# Designing a minibinder for a Bacillota carbohydrate-binding protein

The target is a carbohydrate-binding protein from a Bacillota bacterium.

Target sequence: MHLDDRISMEPGSPHKGQQTRLEYRGLLMQSGADAVWMHYGFDGWKNVRDKKMERGPYGTFQCSAEILGSQEMNFCFKDSANNWDNNSGQNWVVRLS

Starting binder sequence: QNFKSLEEAERYLEQLLRERQQEQQQRNQQQRRRRQAAQQALAQNGNTAAARRALREAQQPPAPQGGKSVVELRVLLRRVRAMLRRRRAQ

This is the structural model for those sequences.
């Protein structure tokens, strides 16, 4: 499921305990970052984790994450120097099933 | 700000990027200190409401700065430099 032009997520509305796969092609990729981490949490930024993303065969960044919350997933992205892509301060918020 | 040339735009973006990188480094340092303090408070004082709040605040991504972020400026600077390279190759 495409959340916007920069993010896709499958499944797009996962439930607690499920894995979801995210793909990122946003400003960090466009600015030439060689490594990207997803900074994510649940239900208002609880259980926050950083997960290093893998570079896919088409140059996008990808990772899988276990859903640890019940209402929403909160996330944004950063590079190795802590330059953030936080969706212009809005971050990304996805409803959970 | 209107720019009369691509070279003027490049110089402006380079300077703004340096300023924003310094600001971001200071904020990153402050966030690291807050996270360390929150983790120490949890270890010393237990799972109080104040300790939980401090940890949540320290783990949130930085609030947006006024104007363009470091990442946005890098994308713009790459585009300006690509335009200059194309002009030089012609």
């Amino acid at each position: 499921m495409h959340l916007d032009d920069r993010i896709s997520m499958e499944p797009g509305s996962p439930h607690k305990g499920q894995q979801t796969r995210l793909e990122y092609r946003g400003l960090l990729m466009q600015s030439g970052a060689d490594a990207v981490w997803m900074h994510y949490g649940f239900d208002g930024w609880k259980n926050v984790r950083d997960k290093k993303m893998e570079r896919g065969p088409y140059g996008t960044f990808q990772c899988s994450a276990e859903i640890l919350g019940s209402q929403e997933m909160n996330f944004c992205f950063k590079d190795s120097a802590n330059n953030w892509d936080n969706n212009s301060g809005q971050n990304w918020v996805v409803r959970l099933s | 700000q209107n720019f009369k040339s691509l070279e003027e735009a490049e110089r402006y973006l380079e300077q703004l990027l340096r300023e924003r990188q310094q600001e971001q480094q200071q904020r990153n340092q402050q966030q690291r200190r807050r996270r360390q303090a929150a983790q120490q408070a949890l270890a010393q004082n237990g799972n109080t409401a104040a300790a939980r709040r401090a940890l949540r605040e320290a783990q949130q991504p930085p609030a947006p700065q006024g104007g363009k972020s470091v990442v946005e400026l890098r994308v713009l600077l790459r585009r300006v430099r690509a335009m200059l390279r194309r002009r030089r190759a012609q």

All structures here are computed rather than measured, so read every effect on binding as a prediction.

## The binder's loop and its flanking helices

Consider R32->M/P62->L/R78->N. The predicted call is that it greatly reduces binding. In the starting design, our first reference, binder P62 lies in a loop, resting against target W84 and hydrogen bonding through its backbone to target N86. Binder R78, in helix 3, lies against target S31 and hydrogen bonds to the backbone of target Q30, while binder R32, in helix 1, has no stable contact. The variant cannot be placed reliably on the target. Losing proline's rigidity or arginine's reach could explain this, but the effects cannot be separated.

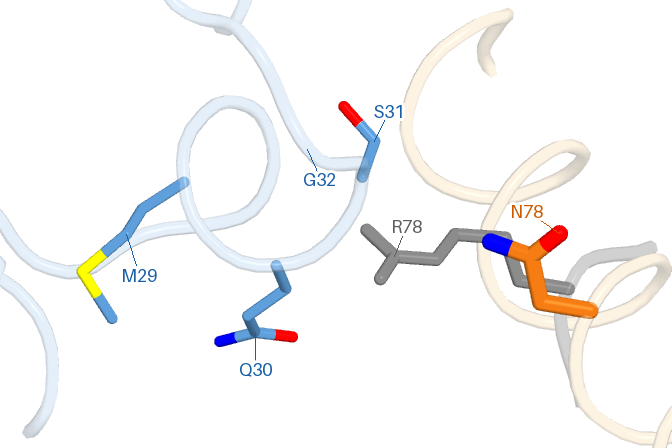
R78->N near target M29, Q30, S31 and G32, with the variant overlaid on the earlier design's pose; the old side chain is gray, the new one orange and the target's residues blue. Throughout, dashed lines are the polar contacts of just the one model drawn; the text counts only contacts that most of the models share.

For the V70->S variant, the predicted strength of binding shrinks. Binder V70, in helix 3, sits against target N83, and with serine there the complex has no dependable arrangement. Serine is smaller and more polar, so valine's nonpolar surface may be what counts, even beside a polar partner.

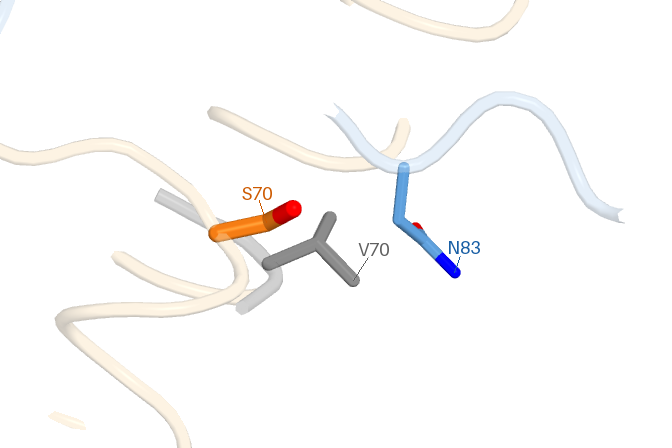
V70->S beside target N83.

If Q24->K is introduced into the binder, binding is expected to weaken. Q24, in helix 1, only grazes target N82, N83 and W84, yet the lysine variant has no well-defined binding mode. So light a contact does not explain the loss, though a long, charged side chain may suit these neutral residues poorly.

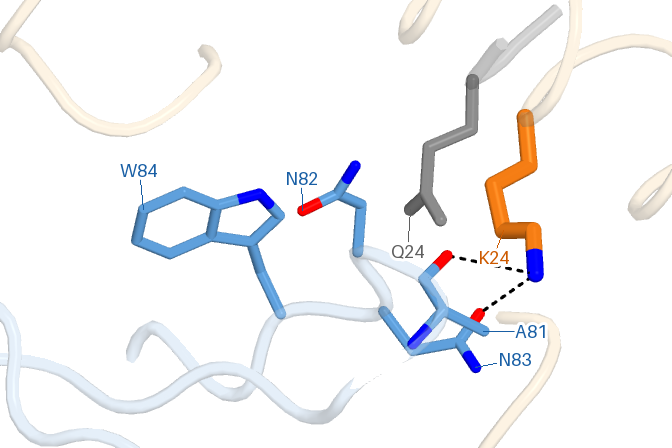
Q24->K near target A81, N82, N83 and W84.

## From target H39 to target L27

The Q59->G variant's engagement with the target likely intensifies. Binder Q59, in helix 2 just before the loop, leans on target V48 and makes a backbone hydrogen bond to target H39. Glycine gives up V48 but keeps the bond, which needs no side chain. Elsewhere, binder N28 gains a hydrogen bond to target W84 and binder V75 reaches target L27, while binder R78 loses its bond to the target Q30 backbone. Glycine's small size and flexibility may let the binder settle differently. This variant becomes the reference.

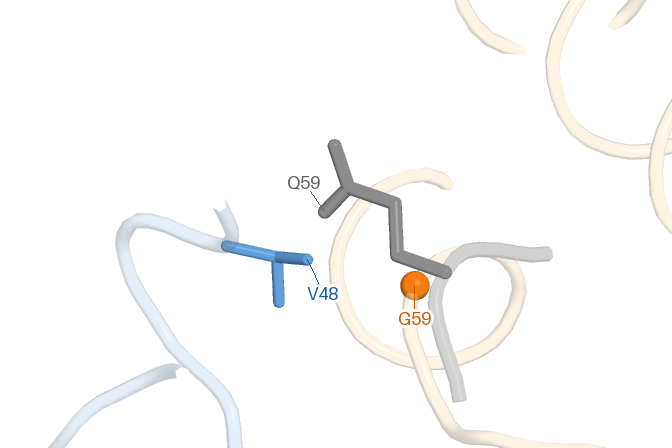
Q59->G beside target V48.

For the binder in complex with the target, V71->A is predicted to be a strongly affinity-reducing change. Binder V71, in helix 3, nestles against target L27, L28 and N83. With alanine, no trustworthy placement emerges. In this reference, valine's branched side chain appears to supply hydrophobic contact that a methyl group cannot replace.

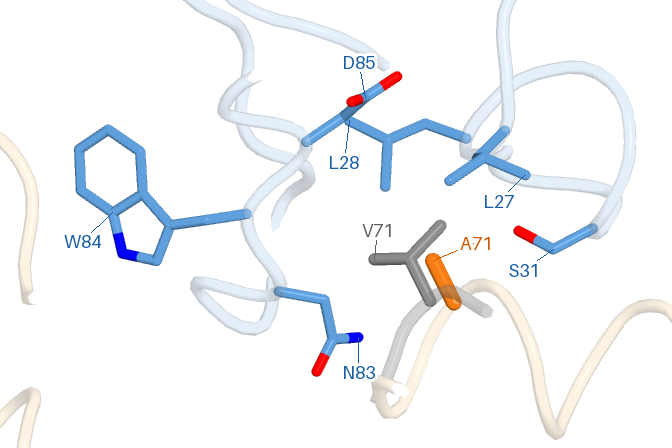
V71->A among target L27, L28, S31, N83, W84 and D85.

The Q24->G/R32->M/Q60->L change is predicted to be neutral for binding. Binder positions 24 and 32 give up their faint contacts around target N82, and in the loop L60 lies against target W45 as Q60 does. Binder R78 regains its bond to the target Q30 backbone, while the links from binder N28 to target W84 and from binder V75 to target L27 disappear. The substitutions may each be mild, or they may offset one another. None is carried forward.

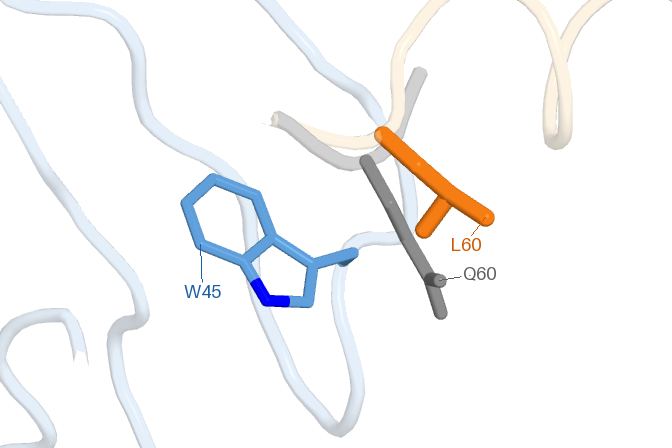
Q60->L beside target W45.

Next comes R79->K, and the predicted call is that it does essentially nothing to binding. Binder R79, in helix 3, just brushes target Q30, and lysine makes no lasting contact. The charge is conserved and the lost contact is marginal, which fits the result. The reference keeps arginine.

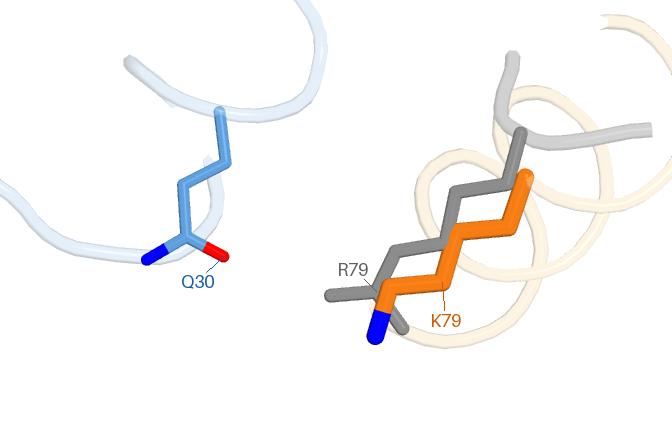
R79->K near target Q30.

For the P61->K variant, the computed strength of binding shrinks sharply. In the binder's loop, P61 fits against target W45, C76 and W84, and the lysine variant has no reliable position on the target. Proline's compact ring stacks well with aromatic rings and also stiffens the backbone. A flexible, charged lysine probably sacrifices both advantages.

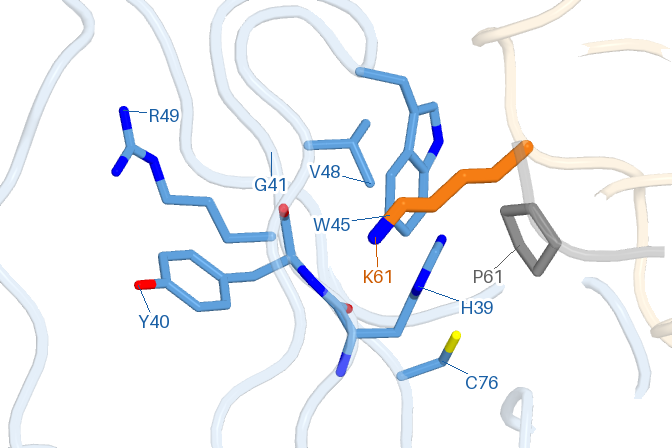
P61->K, with the variant overlaid on the earlier design's pose, among target H39, Y40, G41, W45, V48, R49 and C76.

## The target's aromatic patch and the binder's helix 3

If Q31->F is introduced into the binder, binding is expected to improve. Binder Q31, in helix 1, hardly reaches target W84, whereas phenylalanine lies against both W84 and target H39. A broad nonpolar ring plausibly covers this aromatic patch better than an amide does. Binder Q24 also gains a hydrogen bond to target N83, and binder P61 now meets H39. In helix 3, V70 loses its contact with target N83 and R74 its close contact with target S31. This variant is the new reference.

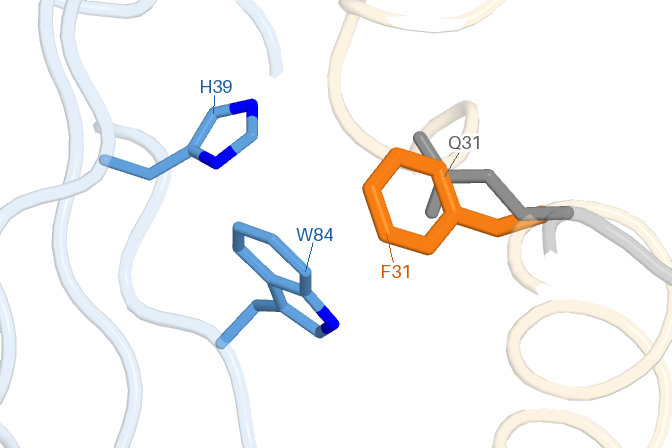
Q31->F beside target H39 and W84.

The Q22->R/V71->A/R74->L variant's engagement with the target likely intensifies. Binder position 22, in helix 1, has no stable contact with either side chain. A71 keeps valine's contact with target L27 but loses target L28. Binder R74, which forms a salt bridge with target D79 in the starting design, by now only skims target S31, D79 and N83, and leucine skims S31 and N83.

Recall that V71->A alone is predicted to be very damaging in an earlier reference. Its cost evidently depends on context, perhaps on F31 or the neighboring L74. This comparison cannot assign credit to any one substitution, and all three pass into the new reference.

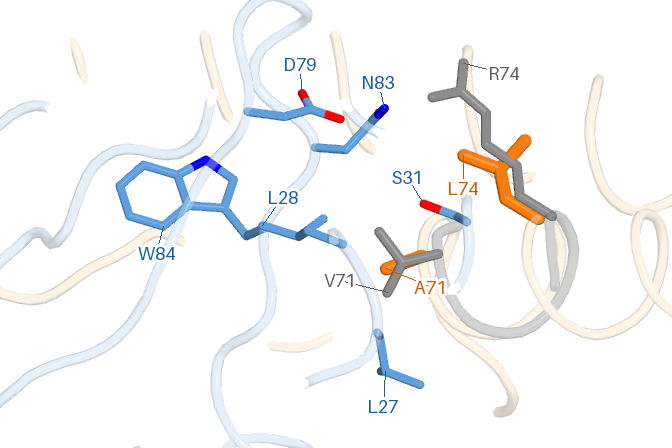
V71->A and R74->L among target L27, L28, S31, D79, N83 and W84.

In the modeled complex, E72->F is a strongly affinity-reducing change. Binder E72, in helix 3, rests against target L27, and so does the phenylalanine that replaces it. The contacts therefore do not explain the loss. Notice that placing a hydrophobic ring beside a leucine does not guarantee a gain.

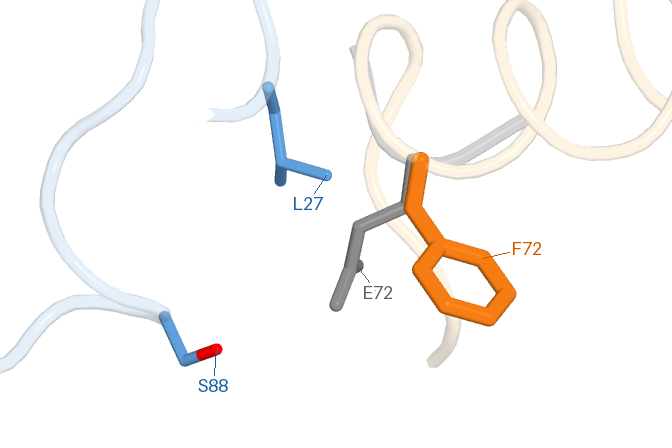
E72->F near target L27 and S88.

The R79->K change, made in the current reference, is again predicted to be neutral for binding. As before, binder R79 has a glancing contact with target Q30 that lysine lacks. Agreement across two backgrounds suggests that this contact matters little. The reference is unchanged.

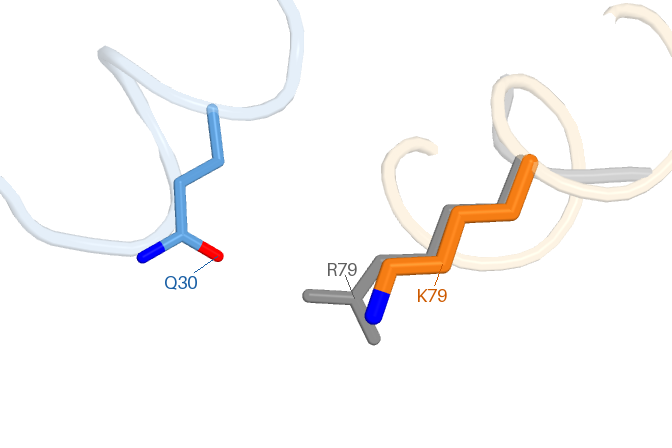
R79->K near target Q30.

## Around target W84, S31 and W45

Now take R35->A/P62->H/E72->Y. The predicted call is that it greatly reduces binding. Binder position 35, in helix 1, loses a light touch on target V48. H62 does not keep proline's contact with target W84, and Y72 only grazes target L27.

The effects spread along helix 1, where Q24 and N28 lose their hydrogen bonds to the target N82 backbone and Q24 also loses its bond to target N83. New contacts, from binder Q21 to N83, Q24 to W84 and A71 to target D85, do not appear to compensate. Both P62->H and E72->Y are suspects given the earlier variants at those positions, but neither is isolated here.

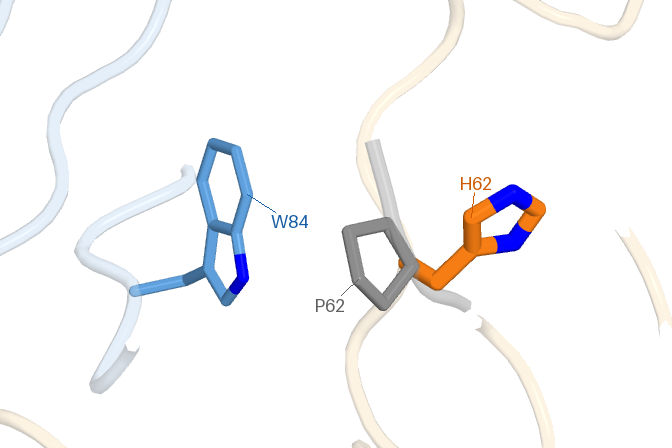
P62->H beside target W84.

For the N28->E variant, the predicted strength of binding shrinks. Binder N28 hydrogen bonds to target W84 and to the backbone of target N82. Glutamate keeps the W84 bond but merely lies against N82. Asparagine's amide can both donate and accept hydrogen bonds, whereas a carboxylate only accepts, which may explain the missing bond. Binder V75 also loses target L27, and a new salt bridge between binder R35 and target D50 seems insufficient to make up the difference.

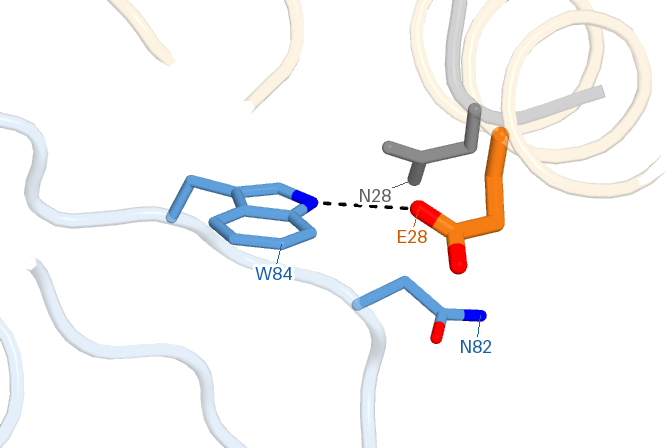
N28->E beside target N82 and W84.

If L74->R is introduced into the binder, binding is expected to weaken. This reversal isolates one member of the earlier Q22->R/V71->A/R74->L set and shows that leucine is favored in the present background. Both side chains make only slight contact with target S31 and N83, so the contacts offer no clear reason. The restored arginine forms no salt bridge with target D79.

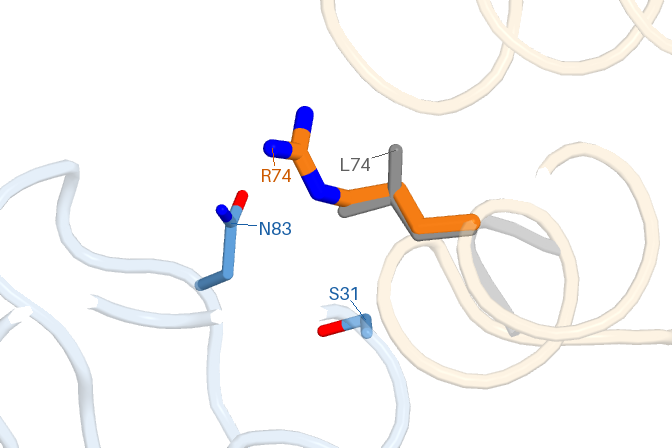
L74->R near target S31 and N83.

The Q60->Y variant's engagement with the target likely fades, and by a large margin. Binder Q60 and its tyrosine replacement both lie against target W45, leaving the loss unexplained by contacts. Since leucine is tolerated here in an earlier combination, the difficulty may be the bulk or rigidity of a ring in this loop.

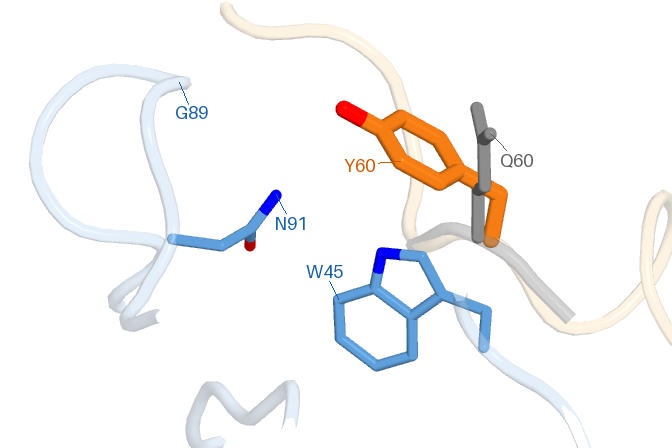
Q60->Y near target W45, G89 and N91.

For the binder in complex with the target, Q60->G/L74->M/R79->Q is predicted to be an affinity-reducing change. Binder G60 retains only a faint touch on target W45, along with one on target H39. M74 makes fuller contact with target S31 than leucine does, and Q79 drops the marginal contact with target Q30. Uncovering W45 is a plausible cause, although the substitutions are not tested separately. The reference stays as it is.

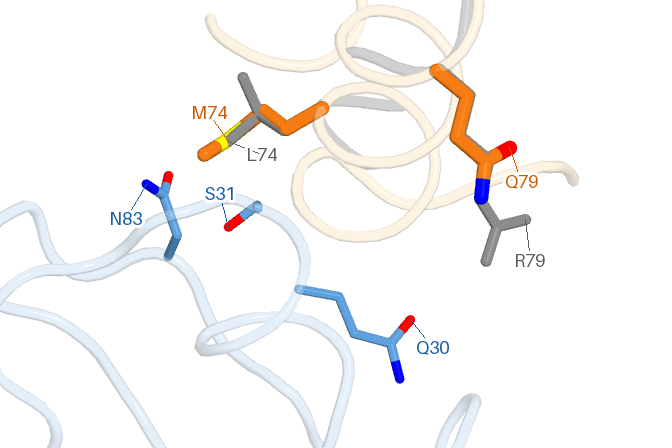
L74->M and R79->Q near target Q30, S31 and N83.

## The interface as a whole

The best design carries Q22->R/Q31->F/Q59->G/V71->A/R74->L. It is predicted to bind far better than the starting design, and its interface is modeled with confidence.

Final binder sequence: QNFKSLEEAERYLEQLLRERQREQQQRNQQFRRRRQAAQQALAQNGNTAAARRALREAGQPPAPQGGKSVAELLVLLRRVRAMLRRRRAQ

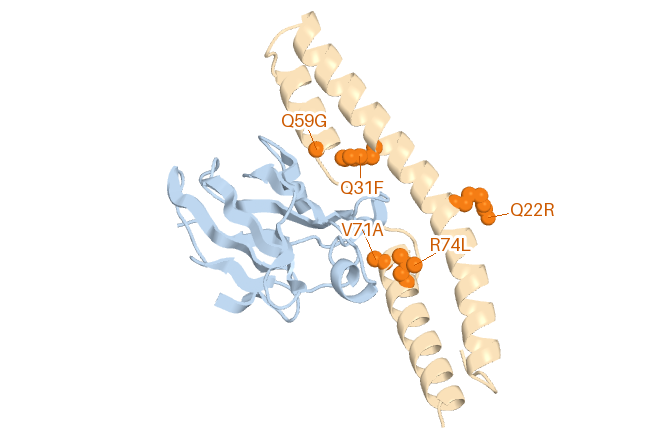
The whole final complex, with the target in pale blue, the binder in pale orange and the side chains that differ from the start as orange spheres.

The predictions favor covering the target's aromatic patch of H39, W45 and W84 with rings in particular places: phenylalanine at binder position 31 and proline at 61. Proline at 62 also lies against W84, though it is only ever replaced in combinations. Just before the prolines, the models favor glycine at 59, whose backbone bonds to H39, and a medium-sized side chain such as glutamine at 60.

Along target N82, N83 and W84, the predictions favor neutral amides at binder positions 24 and 28 for hydrogen bonding, with the stronger evidence at 28. Helix 3 meets target N83, L27, Q30 and S31 through modest nonpolar side chains at 70, 71, 74 and 75, while binder R78 bonds to the backbone of Q30 and S31. Alanine at 71 is supported only in the final context, and position 79 accepts arginine or lysine.

The predictions argue against aromatic rings at binder positions 60 and 72, lysine at 24 or 61, glutamate at 28, serine at 70 and a return to arginine at 74.